# Designing a minibinder against a YtkA-like domain

A histidine flanked by glycines marked one loop of the binding site on the target, a YtkA-like domain-containing protein from Rhodobacterales. All structures and effects here were computed, not measured, with each effect drawn from a comparison of predicted interfaces.

Target sequence: MSTRISRRAILISIPGAVVFARGAAAGLFTKALPGDLDLSLVRLSRGGLYRAELAPDATPITLRQMQVWTVTLQTAAGAPVTQAGIAISGGMPQHGHGLPTAPQVTKNLGNGRYLIEGVKFNMRGWWTFELAVDAAGGADVVTFNIIL

Starting binder, 93 residues: QQQQRRQLQQQLQQQQQELQEFYYYYRQDQRKFRRLMRLFRRRIRQAQSGGQRRFDRRMYRFYRRKYRQYARQARQARRALQQVAQALAALAQ

The two are predicted to dock like this:
């Protein structure tokens, strides 16, 4: 008599987190970092509407410390974007969770510069830092990659 | 056959431990964005200008979307944990 476990019962799938579940099912840390990650702190938004530059308050970026960053936001033509709504998120793509805090823009510094308070990273690895920008040029998203 | 069973049990135990950790973080994200969503819902009612109200409404919708995302991920992780627990129980018999 065969006492086998169904392979389909062992292949655990998490809908909506299937990309994440492959890491979990095979051991999360066997998933390699993408070899072509762009680590620049100056990036174009996904739709090309904005150019954003992040300025961390320390180099190298610190672990487990609350930090205050600055973002400079320009149109694609290089003009400052002085009236933007900016929502911030991020997380660890290999893990699927977000930042340990909720960074927010707390001051409009003028000339397209904005102060971001509440930045913190609680473990080493690959993080994304995402800006959802809403301004006169439209809504767009810029994502930065950080390895700590 | 017993070696294969032990290897499978160890794999499932490792998956269980990882899923428990991720479930914990997804629950923390869910709670965080629920709190932020509620905060900006209150700010909409208290807004002193149309511009402030529009900003608060956009932030509310943004955090509501994040809340819903992590709530779904937490439910999915919980269901995966139930499946792993069932598989481990079956291997123990």
């Amino acid at each position: 008599m065969s006492t086998r476990i169904s392979r389909r019962a062992i292949l655990i799938s998490i809908p909506g987190a299937v990309v994440f579940a492959r890491g979990a099912a095979a051991g999360l840390f066997t998933k390699a970092l993408p070899g072509d990650l762009d680590l620049s702190l100056v990036r174009l938004s996904r739709g090309g509407l904005y150019r954003a530059e992040l300025a961390p308050d320390a180099t190298p970026i610190t672990l487990r410390q609350m930090q205050v960053w600055t973002v400079t936001l320009q149109t694609a033509a290089g003009a400052p974007v002085t009236q933007a709504g900016i929502a911030i998120s991020g997380g660890m793509p290999q893990h699927g969770h977000g930042l340990p805090t909720a960074p927010q823009v707390t001051k409009n510094l003028g000339n397209g510069r904005y102060l971001i308070e509440g930045v913190k990273f609680n473990m080493r690895g690959w993080w994304t830092f995402e800006l959802a920008v809403d301004a006169a040029g439209g809504a767009d998203v810029v994502t930065f990659n950080i390895i700590l | 056959q017993q070696q294969q069973r032990r290897q499978l049990q160890q794999q499932l135990q490792q998956q269980q431990q990882e899923l428990q950790e991720f479930y914990y973080y997804y629950r923390q994200d869910q709670r965080k964005f629920r709190r932020l969503m509620r905060l900006f819902r209150r700010r909409i009612r208290q807004a002193q200008s149309g511009g402030q109200r529009r900003f608060d409404r956009r932030m509310y919708r943004f955090y509501r979307r994040k809340y819903r995302q992590y709530a779904r991920q937490a439910r999915q992780a919980r269901r995966a944990l139930q499946q792993v627990a069932q598989a481990l129980a079956a291997l123990a018999q």

That histidine, target H97, lay against binder Y25, Y26 and Y70. The binder's first helix hydrogen-bonded to the surrounding loop, while its second reached both the loop and the target's strands. Below, the parent sequence means the best design at the time of each trial.

## 1. Y25L/M59F

Y25L/M59F raised predicted affinity and became the parent sequence. In the first helix, L25 kept the tyrosine's contact with target H97 but lost M123. In the second, methionine had met only target A87, whereas F59 covered G85, I86 and A87. The binder shifted, and its R54 gained a salt bridge to target D134. A flat ring may suit the open surface around glycine and alanine, though neither substitution was tested alone.

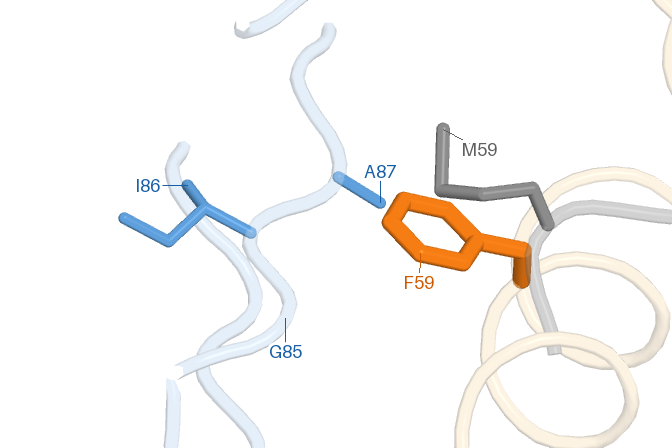
M59F is shown with the old side chain gray, the new one orange, and target G85, I86 and A87 blue. The close-ups each come from a single predicted structure, whose polar contacts are dashed; some don't hold up in repeat predictions, and the text doesn't count them.

## 2. L12K/K66D

When L12K/K66D was evaluated, predicted binding fell sharply, and the pair was dropped. Position 12 in the first helix lost its hydrophobic contact with target V18. In the second helix, K66 had touched target S89 and formed a salt bridge with E130; D66 only hydrogen-bonded to S89, and the binder moved. Placing an acid near E130 plausibly replaced attraction with repulsion, but either substitution could have contributed.

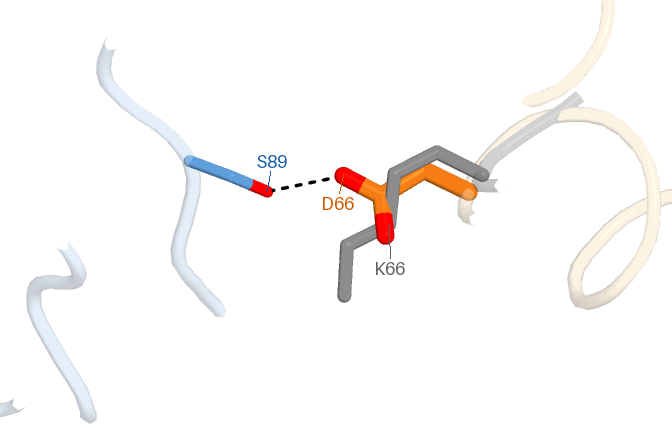
K66D appears beside target S89, with the old binder overlaid on the new pose.

## 3. Y26F/Q76S

Next to the parent sequence, Y26F/Q76S was predicted to bind worse and was discarded. Without its hydroxyl, binder residue 26 lost a hydrogen bond to the target's H95 backbone, along with its H97 contact. Position 76 in the second helix traded target L28 for F29 as the binder resettled. The missing hydrogen bond was a likely cause, although it was not isolated.

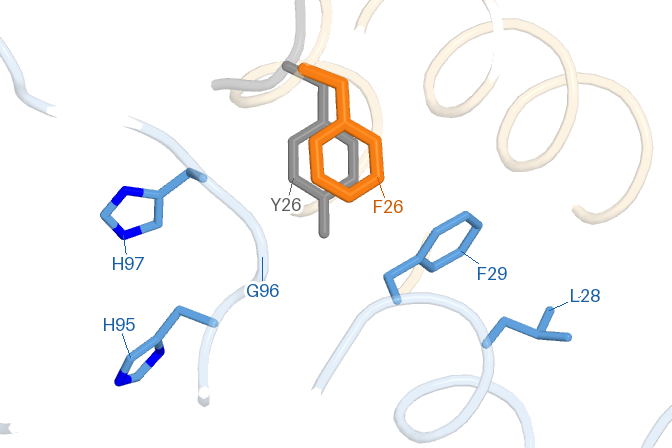
Y26F is shown with target L28, F29, H95, G96 and H97.

## 4. Q73N/V84S

For Q73N/V84S, predicted affinity was flat, so the parent sequence stayed. Both positions lay in the second helix. Asparagine, one carbon shorter than glutamine, preserved the hydrogen bond to the backbone of target G96. Residue 84 only grazed target A21, whether valine or serine.

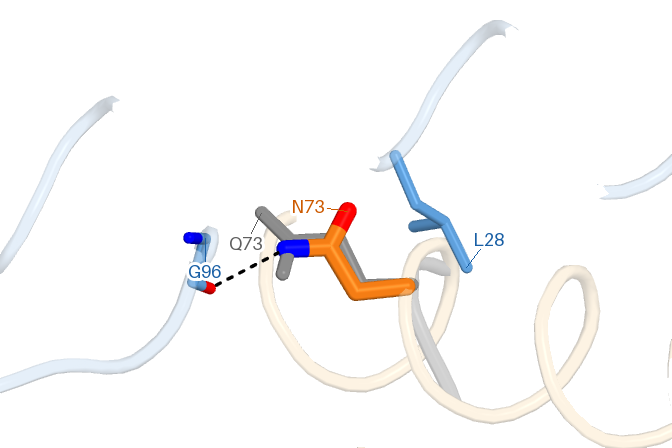
Q73N is shown near target L28 and G96.

## 5. F62M/A87L

Evaluation of F62M/A87L showed a large loss of predicted binding, and neither substitution was kept. In the second helix, F62 had spanned target A87, I88, S89, E130 and A132, but methionine reached only A87. The binder's own residue 87, now leucine, gained contacts with target A17 and A21, and the binder repositioned. Losing the ring's broad coverage probably hurt, though the bulkier leucine might also have disturbed the fit.

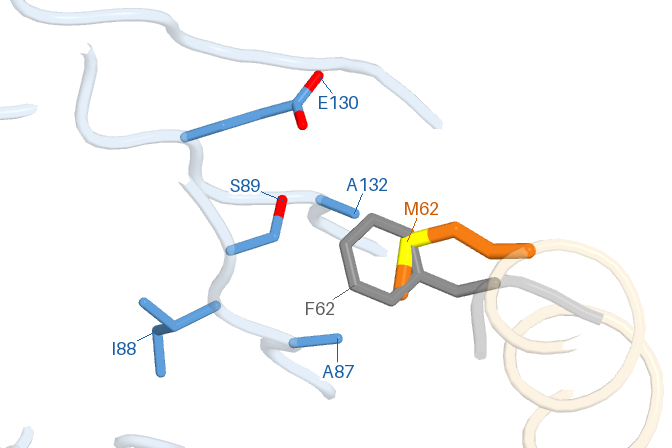
F62M is shown against target A87, I88, S89, E130 and A132.

## 6. Y63H

Compared with the parent sequence, Y63H bound worse in the prediction and was rejected. This second-helix tyrosine had lightly brushed target A87, I88 and Q104, while histidine brushed only A87. Binder F55 also lost target A84, and binder K66 lost S89. Such faint direct contacts explained little, but the larger ring may have helped seat its neighbors.

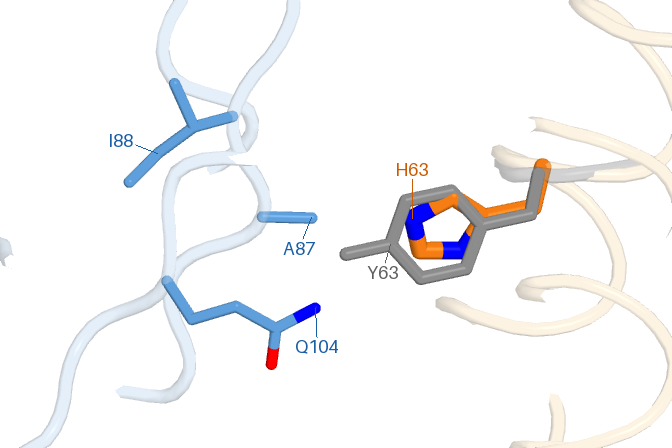
Y63H is shown with target A87, I88 and Q104.

## 7. Q73N

Q73N alone left predicted affinity level and was not adopted. The hydrogen bond to the backbone of target G96 again survived, suggesting that either amide could reach it. Elsewhere, binder A80 gained target A24, while binder Y26 lost F29.

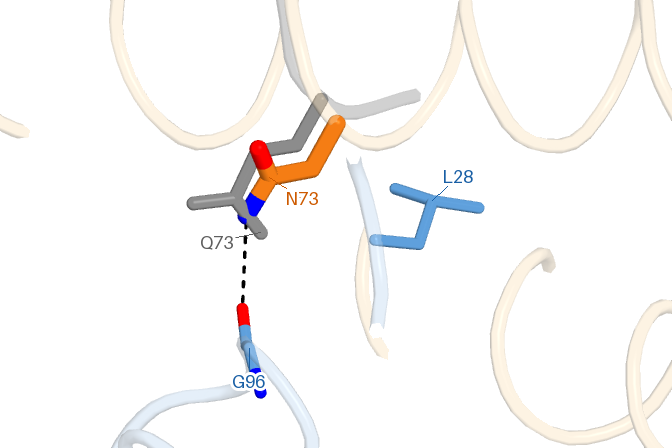
Q73N appears alongside target L28 and G96.

## 8. R5P/L12S

On evaluation, R5P/L12S neither helped nor hurt predicted binding and was set aside. Early in the first helix, position 5 lost a glancing contact with target L11, and position 12 let go of target V18. That hydrophobic contact therefore seemed dispensable. This pointed toward K66D as the problem in trial 2, although lysine at position 12 might have carried its own cost.

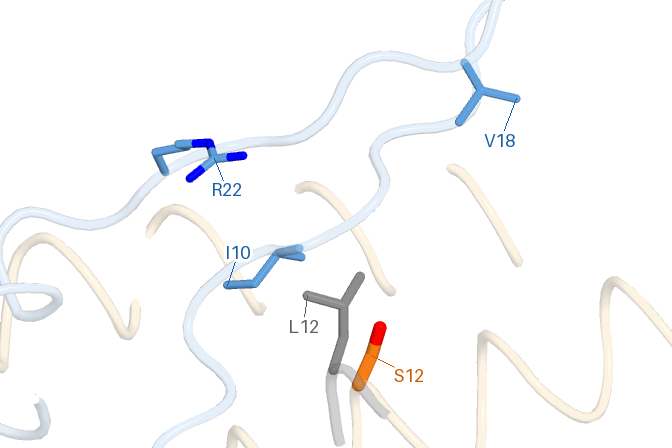
L12S is shown with target I10, V18 and R22.

## 9. R58F

Against the parent sequence, R58F was predicted to bind better, and it was carried forward. This second-helix arginine had formed a salt bridge with target D134. Phenylalanine gave that up but lay across A132, V133 and D134. An exposed salt bridge competes with water, so covering more of the strand may have been worth more, particularly as binder R54 still paired with D134.

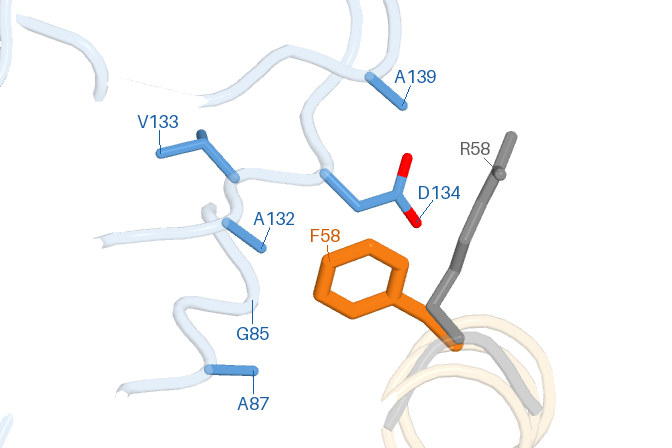
R58F is shown among target residues including A132, V133 and D134.

## 10. Q15L/F55M

Predicted affinity held steady with Q15L/F55M, leaving the new parent sequence in place. In the first helix, L15 exchanged faint contacts with the target's helix for one with F29. In the second, F55 had covered target A84, G85 and D134, whereas methionine kept only G85. Gains and losses may have cancelled, or both may have been small.

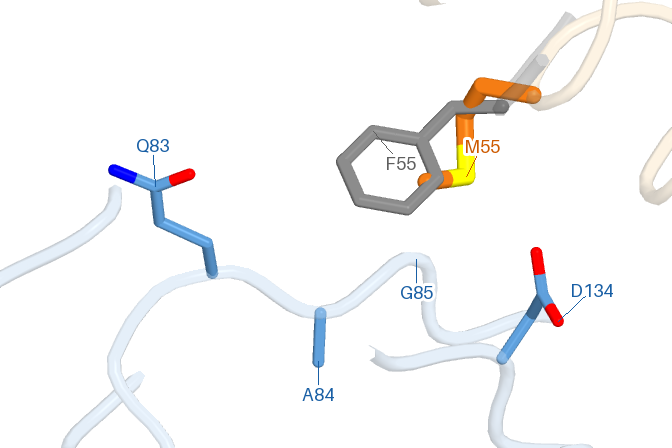
F55M is shown with target Q83, A84, G85 and D134.

## 11. Q83L

Binding was modelled for Q83L, which made no clear difference and was not retained. Late in the second helix, leucine kept glutamine's contact with target F20 and added A21. A nonpolar side chain suited that patch chemically, but the extra contact brought no predicted benefit.

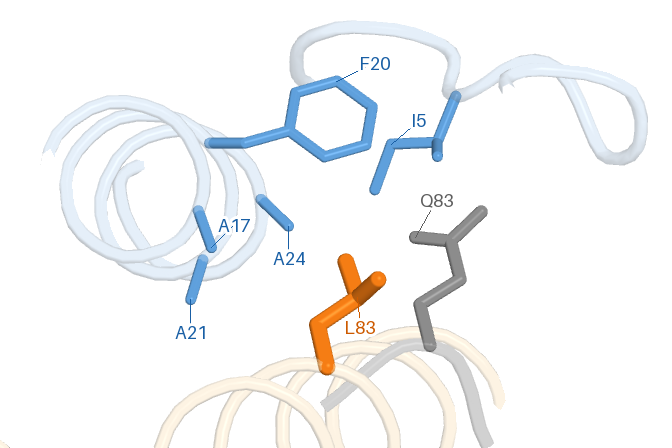
Q83L is shown near target A17, F20, A21 and A24.

## 12. Q4L/Q73N

Beside the parent sequence, Q4L/Q73N was expected to bind about equally well and was passed over. Binder position 4, near the amino terminus, had no lasting partner on the target in either form. N73 once more held the backbone of target G96.

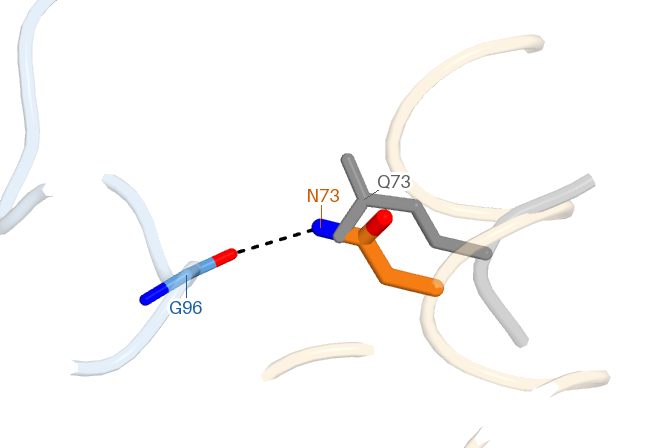
Q73N is shown with target G96.

## 13. R54N

R54N registered no clear change in predicted affinity, and the parent sequence stood. The shorter side chain in the second helix lost both the salt bridge to target D134 and a hydrogen bond to the A135 backbone. Together with trial 9, this suggested that pairing a charge with D134 contributed little.

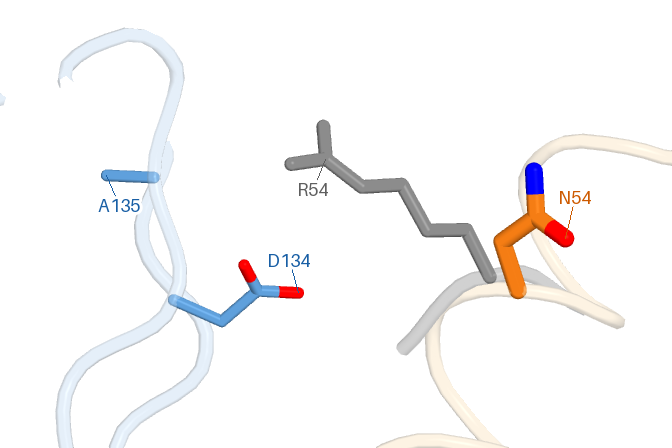
R54N is shown beside target D134 and A135.

## 14. L8N

Assessment of L8N found predicted binding essentially unchanged, so leucine stayed. This first-helix residue had only skimmed target V18, and asparagine made no persistent contact. The binder moved, apparently without cost.

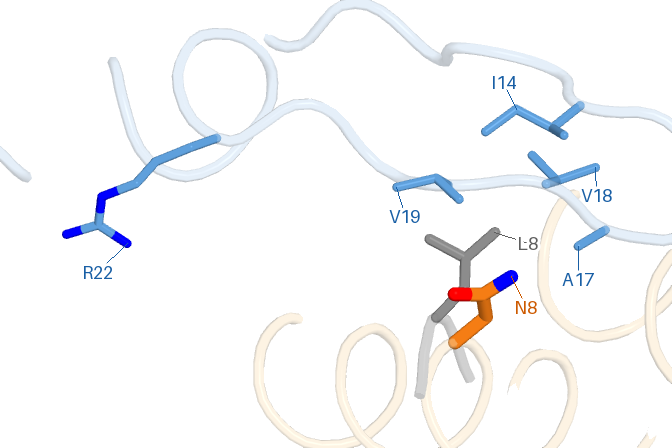
L8N is shown with target I14, A17, V18, V19 and R22.

## 15. Q4L/E21D

Relative to the parent sequence, Q4L/E21D was predicted to bind about as well and was not taken up. Neither first-helix position engaged the target consistently before or after, which fitted the neutral result despite a change in the binder's placement.

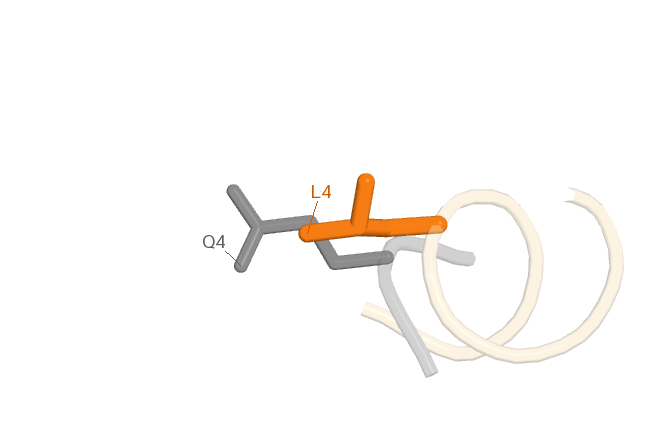
Q4L is shown with no target residue near enough to draw.

## 16. A90P

With A90P, predicted affinity stayed flat, and alanine was retained. Neither residue held a stable contact with the target, although the binder shifted. Proline disrupts helices, but so near the end of the second helix it probably had little to disturb.

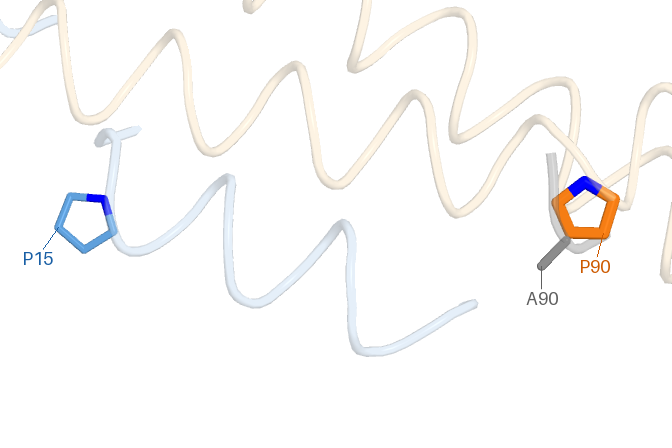
A90P is shown with target P15.

## The final design and what the target favored

The best design was Y25L/R58F/M59F, which had a confidently modelled interface and was predicted to bind better than the start.

Final sequence: QQQQRRQLQQQLQQQQQELQEFYYLYRQDQRKFRRLMRLFRRRIRQAQSGGQRRFDRFFYRFYRRKYRQYARQARQARRALQQVAQALAALAQ

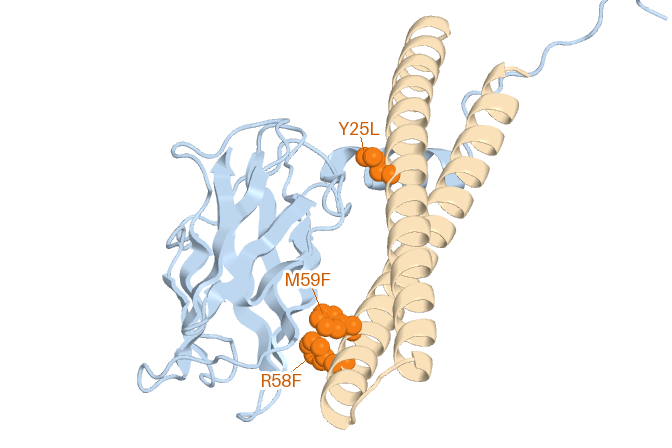
The final complex shows the target in pale blue and the binder in pale orange, with side chains changed from the start as orange spheres.

Over the target's strands, the predictions favored aromatic rings: binder F58 on A132 to D134, F59 on G85 to A87, and F62 on A87 to S89 and A132. Of these, only F58 was isolated by a single substitution. They also preferred tyrosine to histidine at binder position 63 and, by inference, a positive residue at 66 facing target E130.

At the target's H97 loop, the favored design combined packing from binder F22, L25, Y26 and Y70 with hydrogen bonds to the target backbone from Y26, D29, K32, Y70 and either amide at 73.

The substitutions to avoid, each judged from a pair, were those that placed an acid at binder position 66, removed the ring at 62 or removed the hydroxyl at 26. Extra hydrophobic contact with the target's helix and salt bridges to its D134 offered little predicted return.